# A nanobody interface with a DUF4326 protein

The target is a DUF4326 domain-containing protein, possibly represented here by a single domain. Its binding site is a largely acidic surface of helices, bordered by loops and a short strand near the N-terminus.

Target sequence: MAARIQRRRTKGWRAPAGAVYVGRGSRWGNAYILKNTQVRIPGTDGSEWQQEGRSGKASGQRHAYKHPDGSVTWHLVQDATPEQIVELYRRWIEQQPDLVAAARRELAGRDLLCWCPLDQPCHADVLLELANYEPPQ

Starting nanobody (VHH): QVQLVESGGGLVQAGGSLRLSCAASGFSIGWSRFYWYRQAPGKEREWVAAIQSFGGTTEYADSVKGRFTISRDNAKNTVYLQMNSLKPEDTAVYYCYVVRSRKYWGQGTQVTVSA

Here is the predicted structure of the unmutated complex.
């Protein structure tokens, strides 16, 4: 079965035959960068959290959000966790029907290469799921 | 490392209820999308229910809508399938399923619904 393979820099390491690189620089790469992505808690829409897209919001601090009706709420801003980074990727790619179709066509049954350690969340896991979707009978 | 263990299956009369559990280990469940599948004797494995990562949005196969509910408890690292108004055609081995670095299936739990 297809799996995520951690790409290594060690001398002599080779990717399995037929594996596809899905990391940064490929069309499959995750644009949500761990160091550059923040979330706010709770989300302004009542969700548990949402992406903090505004600049100048220090992590670890509460920041005001001015709603369109003029009311103000306060939200903890933090650096996104690796799990949140992958969730943001999932939400984004599920709104890209051409990429989802391409994943099913090009990645199904193939091992996927990324630099991420296997014990850490990775956007390649989203791609494995999308490409190898097992529909109901 | 990653393991899924189903439990809660058994024999029940039509109209009865069962709650299946899928205990996960080796990762935190709150960030993964989970699925229940089932396989009746002589049939292909079929999807039953899904729960999304974050927020817990759920989806169901038409054959179980209104009768089955998938849920999760992140503190217990466990996914559930509440099955109400059970019918003989619900008789199957039930599997939980997640994709992490690869596909992970539980070993399954038998549900038998007598007429």
């Amino acid at each position: 079965m297809a799996a995520r393979i951690q790409r290594r820099r060690t001398k002599g390491w080779r990717a399995p035959a037929g594996a596809v690189y899905v990391g940064r620089g490929s069309r499959w790469g995750n644009a949500y960068i761990l160091k550059n992505t923040q979330v706010r808690i709770p989300g302004t829409d009542g969700s548990e959290w949402q992406q903090e897209g505004r600049s100048g919001k220090a992590s670890g601090q509460r920041h005001a959000y001015k709603h369109p009706d003029g009311s103000v709420t306060w939200h903890l801003v933090q650096d996104a966790t690796p799990e949140q980074i992958v969730e943001l990727y999932r939400r984004w790619i599920e709104q890209q029907p051409d990429l989802v179709a391409a994943a099913r066509r090009e990645l199904a049954g193939r091992d996927l290469l990324c630099w991420c350690p296997l014990d850490q969340p990775c956007h390649a896991d989203v791609l494995l799921e999308l490409a190898n979707y097992e529909p109901p009978q | 490392q990653v393991q899924l263990v189903e439990s809660g299956g058994g024999l029940v009369q039509a109209g009865g209820s069962l709650r299946l559990s899928c205990a996960a280990s080796g990762f935190s469940i709150g960030w993964s999308r989970f699925y229940w599948y089932r396989q009746a004797p002589g049939k292909e494995r079929e999807w039953v229910a899904a729960i999304q990562s974050f927020g817990g949005t759920t989806e169901y196969a038409d054959s179980v809508k209104g009768r089955f509910t998938i849920s999760r408890d992140n503190a217990k690292n466990t996914v559930y399938l509440q099955m109400n108004s059970l019918k003989p055609e619900d008789t199957a081995v039930y599997y939980c399923y997640v994709v992490r670095s690869r596909k992970y299936w539980g070993q399954g739990t038998q549900v038998t619904v007598s007429a």

Numbering runs sequentially along each chain and follows no antibody scheme. All structures and binding changes are computational predictions, not experimental observations. Each step makes one or more replacements in the template, the best design up to that point.

## CDR contacts with the helices and N-terminal strand

Step 1 introduces Y35L+S53L+Y97I. Binder Tyr35 and Ser53 hydrogen-bond to target Glu129 and Glu87, respectively, while Tyr97 has no steady partner. Should the binder carry these replacements, its predicted affinity will fall sharply. No reliable pose emerges. Losing the hydroxyls that engage the glutamates is a plausible cause, although the replacements cannot be separated.

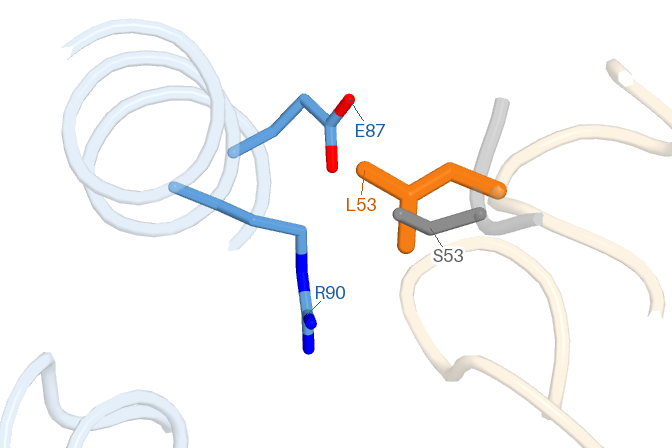
S53L, overlaid on the template's pose, with the old side chain in gray, the new one in orange and target Glu87 and Arg90 in blue. Each close-up shows one of several predicted models, with close polar atoms joined by dashes; the text follows the consensus of the predictions, so the two can differ.

Step 2 makes W31S in CDR1, where the tryptophan rests against target Glu83. With W31S applied, predicted binding is roughly maintained, and the template is unchanged. Serine still contacts Glu83, suggesting that the large ring is dispensable.

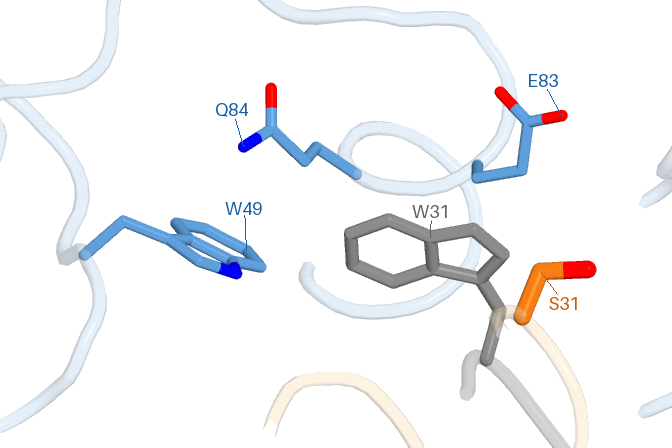
W31S beside target Trp49, Glu83 and Gln84.

Step 3 makes R100K+S101G in CDR3. Binder Arg100 grazes target Asp125 and Leu128, and Ser101 hydrogen-bonds to target Arg4, backbone to backbone. Modelled binding with this pair goes down. The variant cannot be placed with confidence. Glycine may loosen the loop, or lysine may substitute poorly for arginine.

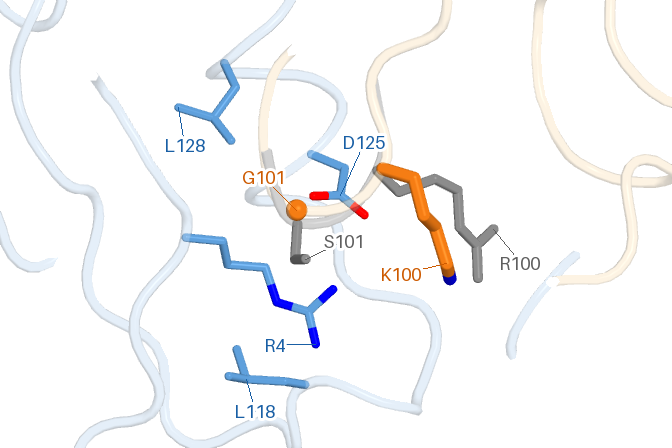
R100K+S101G near target Arg4, Leu118, Asp125 and Leu128.

Step 4 introduces R33Y+F54S. Binder Arg33 forms salt bridges with target Glu94 and Glu129 while lying against the like-charged Arg90. Binder Phe54 nestles among target Trp49, Glu83, Gln84 and Glu87. The variant is predicted to bind far less tightly than the template. Its pose is uncertain, and either the lost charge or the lost aromatic packing could be responsible.

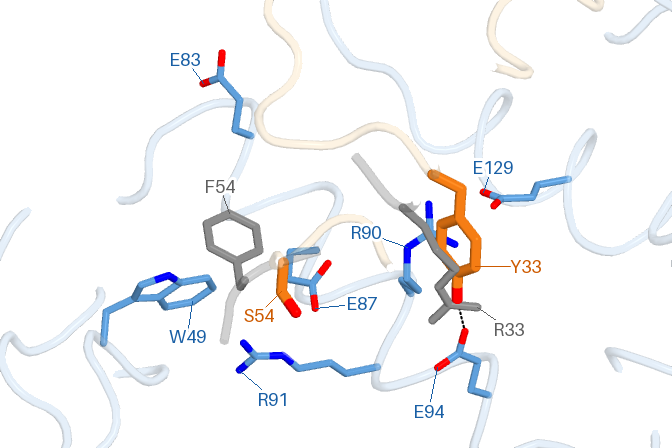
R33Y+F54S with target Trp49, Glu83, Glu87, Arg90, Glu94 and Glu129.

Step 5 combines Y35N+S53K+F54S, altering the hydrogen-bond partners of target Glu129 and Glu87 and the ring beside target Trp49. In the prediction, the change seems to hurt greatly. No dependable complex results, perhaps because polar anchors and packing are disturbed together. The starting design remains the template.

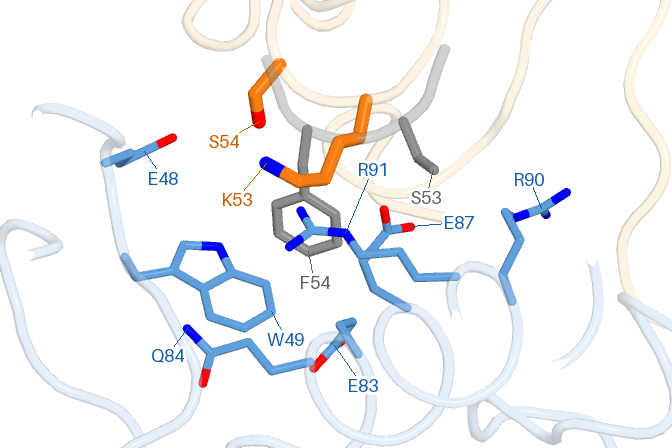
S53K+F54S, overlaid on the template's pose, near target Trp49, Glu83, Gln84, Glu87 and Arg90.

## The target's termini and the CDR2 patch

Step 6 makes K103Q in CDR3, where the lysine lies against target Met1 and forms a salt bridge with Glu134. The modelled interface after K103Q is plausibly more stable, and this variant becomes the template. Glutamine gives up the salt bridge and only brushes Met1, while binder Tyr97 settles against target Tyr133. An exposed ion pair on a terminal tail may be worth little, but the contacts do not fully explain the gain.

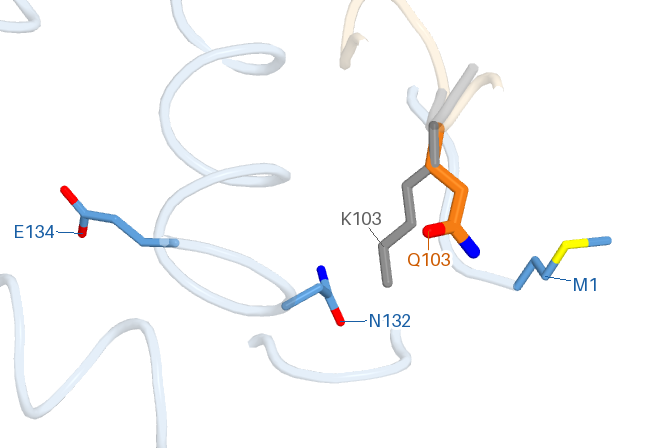
K103Q beside target Met1, Asn132 and Glu134.

Step 7 introduces Y35F+S53T+G55I. Binder Tyr35 hydrogen-bonds to target Glu129 and also touches Pro135, Ser53 bonds to target Glu87, and Gly55 skims target Glu48. Should the binder carry this set, its computed affinity will fall. Phe35 still touches Glu129 but cannot hydrogen-bond to it, Thr53 has no steady contact, and Ile55 leans on target Trp49 and Glu87. The added nonpolar packing apparently fails to repay the lost hydrogen bonds.

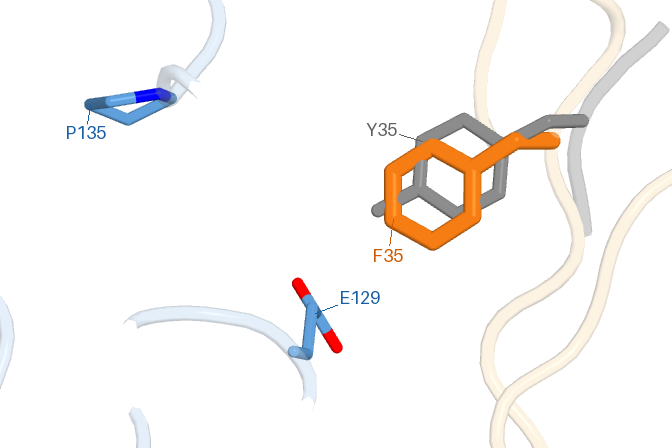
Y35F beside target Glu129 and Pro135.

## The CDR1 rim and neighbouring loops

Step 8 makes W31S+Q52S. Binder Trp31 now contacts target Glu83 and Pro121, whereas Gln52 in CDR2 has no steady partner. With both applied, predicted binding is enhanced, and the pair is carried forward. Ser31 touches target Glu83 and Val86, and its backbone hydrogen-bonds to Arg90; Ser52 remains unengaged. Binder Arg100 gains a salt bridge and Ser101 a backbone hydrogen bond to target Asp125, although Arg33 releases target Glu129 and Tyr97 draws back from target Tyr133. Smaller side chains may let the loops reseat. Because W31S alone is neutral in step 2, the gain may depend on Q52S or on the K103Q background.

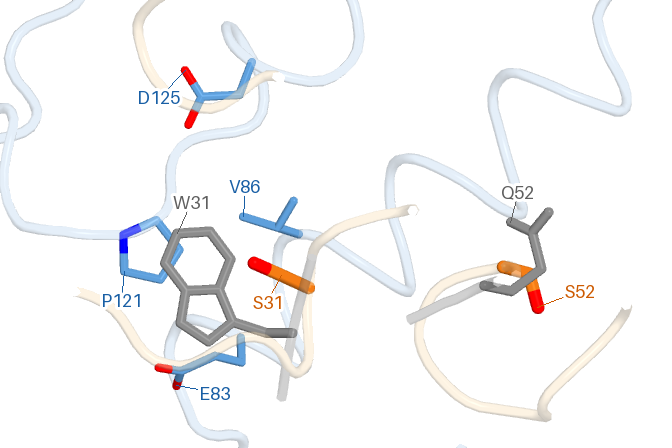
W31S+Q52S with target Glu83, Val86, Pro121 and Asp125.

Step 9 introduces G30S+S53A. Binder Gly30 makes no lasting contact, and Ser53 hydrogen-bonds to target Glu87. Computed binding with these replacements goes down. Neither new residue engages the target, and the pose shifts, breaking the salt bridge from binder Arg33 to target Glu94. The missing Ser53 hydroxyl is a likely cause, though G30S may contribute.

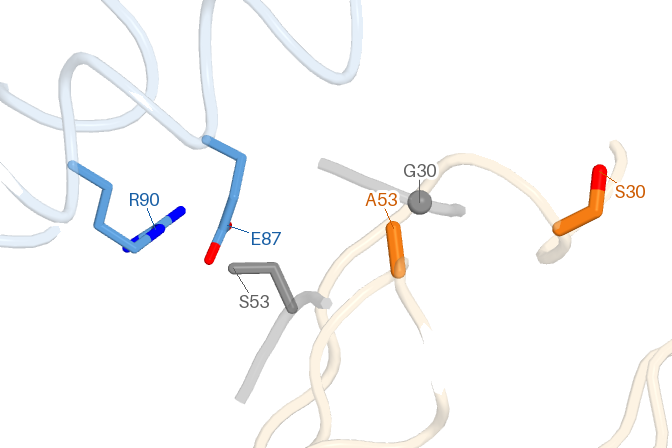
G30S+S53A with target Glu87 and Arg90.

Step 10 makes T57V+S101G. Thr57 in CDR2 has no steady partner, while binder Ser101 rests on target Arg4 and hydrogen-bonds through its backbone to both Arg4 and Asp125. The variant is expected to bind much less tightly than the template. Gly101 keeps those bonds but loses the packing, and Val57 grazes target Glu87 and Arg91. Binder Arg33 again parts from target Glu94, and Ser31 from target Val86 and Arg90. A more flexible CDR3 would fit both this result and step 3, but neither isolates the glycine.

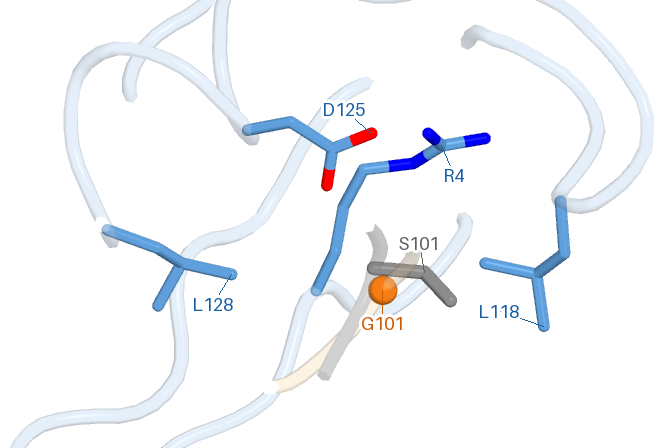
S101G near target Arg4, Leu118, Asp125 and Leu128.

## Around the target's Glu87, Glu129 and Tyr133

Step 11 makes Y97M in CDR3, where the tyrosine only brushes target Tyr133. In the prediction, Y97M seems to hurt. Methionine does pack against Tyr133, but binder Ser31 loses its contacts with target Val86 and Arg90. Closer nonpolar contact here may come at the expense of fit elsewhere.

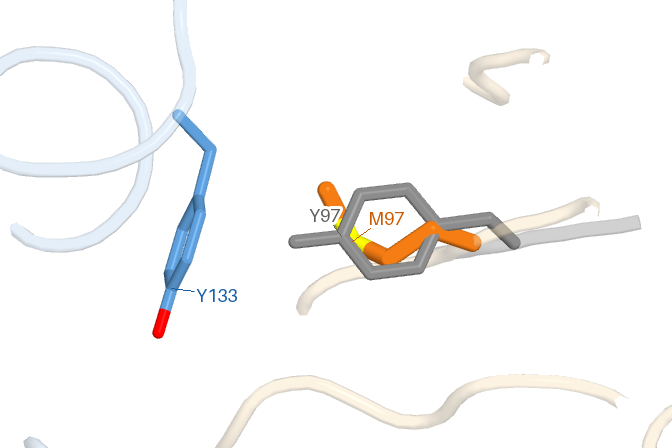
Y97M beside target Tyr133.

Step 12 introduces S53R+F54Y, changing the serine bonded to target Glu87 and the ring lodged among target Trp49, Glu83, Gln84 and Glu87. The modelled interface is plausibly far less stable, and no trustworthy pose is found. Although arginine complements an acidic surface in charge, it may be too large here, and the added tyrosine hydroxyl may also be hard to accommodate.

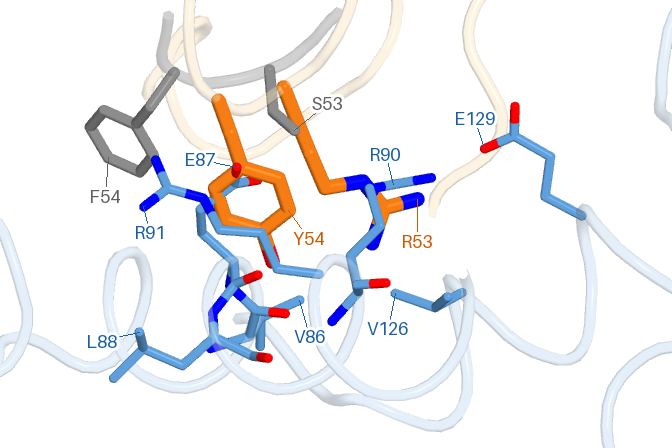
S53R+F54Y, overlaid on the template's pose, near target Val86, Glu87, Arg90 and Arg91.

Step 13 makes Y35S alone, replacing the CDR1 tyrosine that hydrogen-bonds to target Glu129 and lies against both Glu129 and Pro135. Should the binder carry Y35S, its predicted affinity will fall steeply. Serine makes no steady contact, and the pose shifts, bringing binder framework residue Arg45 against target Tyr133 and Glu134. A hydroxyl alone appears insufficient: the ring probably supplies both packing and the reach to Glu129.

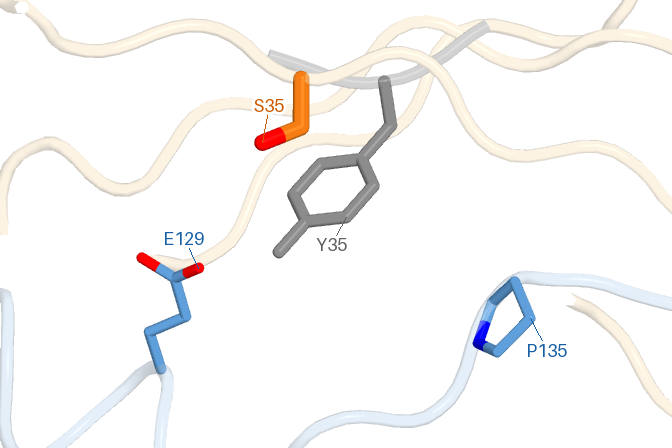
Y35S beside target Glu129 and Pro135.

Step 14 applies S28G+S31G+Y97R to the template from step 8. Binder Ser28 and Ser31 touch target Glu83, Ser31 also engages target Val86 and Arg90, and Tyr97 skims target Tyr133. With this set applied, computed binding is enhanced, and the variant becomes the template. Arg97 lies against Tyr133 and hydrogen-bonds to its backbone, while the glycines make little or no contact. Binder Arg102 gains contact with target Ala3, and Ser101 loses its bond to target Asp125. Unlike methionine, arginine offers a hydrogen-bond donor as well as length, which may explain the gain, but the glycines could share the credit.

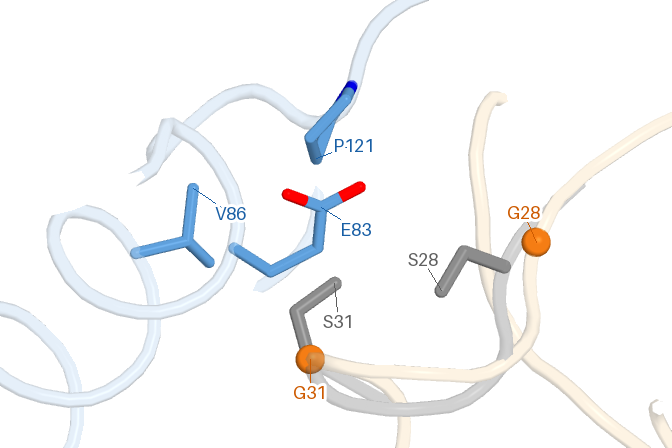
S28G+S31G with target Glu83, Val86 and Pro121.

Step 15 introduces Y35R+F54L+S101I. Binder Tyr35 engages target Glu129 and Pro135, Phe54 occupies the patch beside target Trp49, and Ser101 pairs with the backbone of target Arg4. Predicted binding with these replacements goes down markedly, so the template stays. The pose is unresolved. Removing both aromatic anchors is a reasonable explanation, though the branched isoleucine may also disturb backbone pairing.

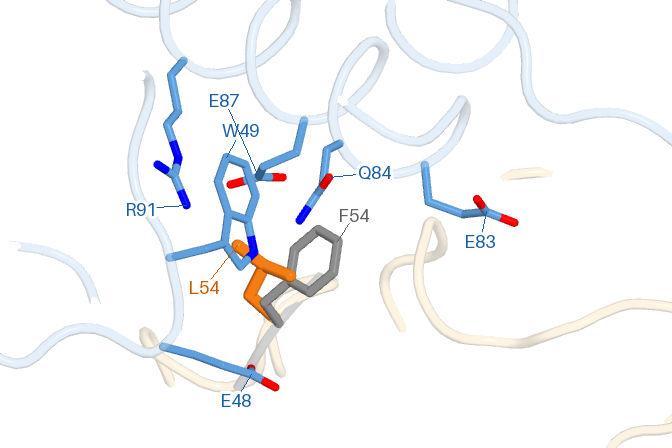
F54L, overlaid on the template's pose, near target Trp49, Glu83, Gln84 and Glu87.

## The whole interface

The best design is that of step 14, which differs from the start by S28G+S31G+Q52S+Y97R+K103Q applied through the successive templates, with position 31 passing from tryptophan through serine to glycine. It is predicted to bind far better than the starting nanobody, and its interface is modelled with confidence.

Final sequence: QVQLVESGGGLVQAGGSLRLSCAASGFGIGGSRFYWYRQAPGKEREWVAAISSFGGTTEYADSVKGRFTISRDNAKNTVYLQMNSLKPEDTAVYYCRVVRSRQYWGQGTQVTVSA

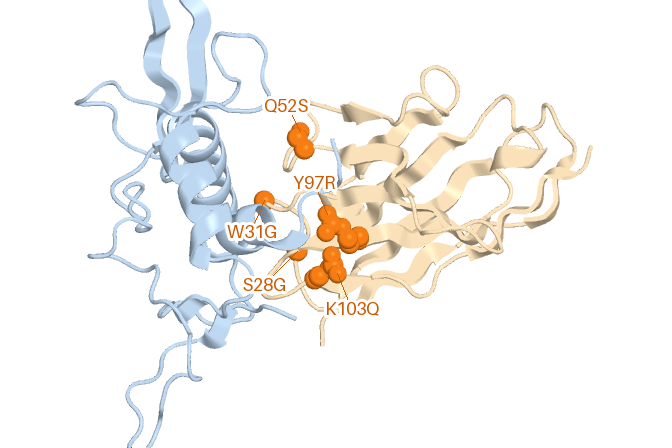
The final complex, with the target in pale blue, the binder in pale orange and side chains that differ from the start as orange spheres.

The predictions favor a binder that meets this target's acidic residues with side chains of suitable reach. Support is clearest for binder Tyr35, whose ring and hydroxyl both engage target Glu129. Combined replacements also point to a small hydrogen-bond donor, Ser53, at target Glu87; a nonpolar aromatic, Phe54, beside target Trp49; and a cation, Arg33, at target Glu94.

In CDR3, the favored design places Arg97 at the backbone of target Tyr133, Val99 against target Leu128, Glu129 and Tyr133, Arg100 at target Asp125, and Ser101 along the backbone of target Arg4. Neutral glutamine is preferred to lysine at binder position 103, and small residues are accepted at 28, 31 and 52.

The predictions disfavor shortening binder Tyr35 to serine or placing methionine at 97. Less directly, they argue against replacing Ser53 or Phe54 and against glycine at 101. An extra contact or positive charge does not by itself ensure tighter predicted binding.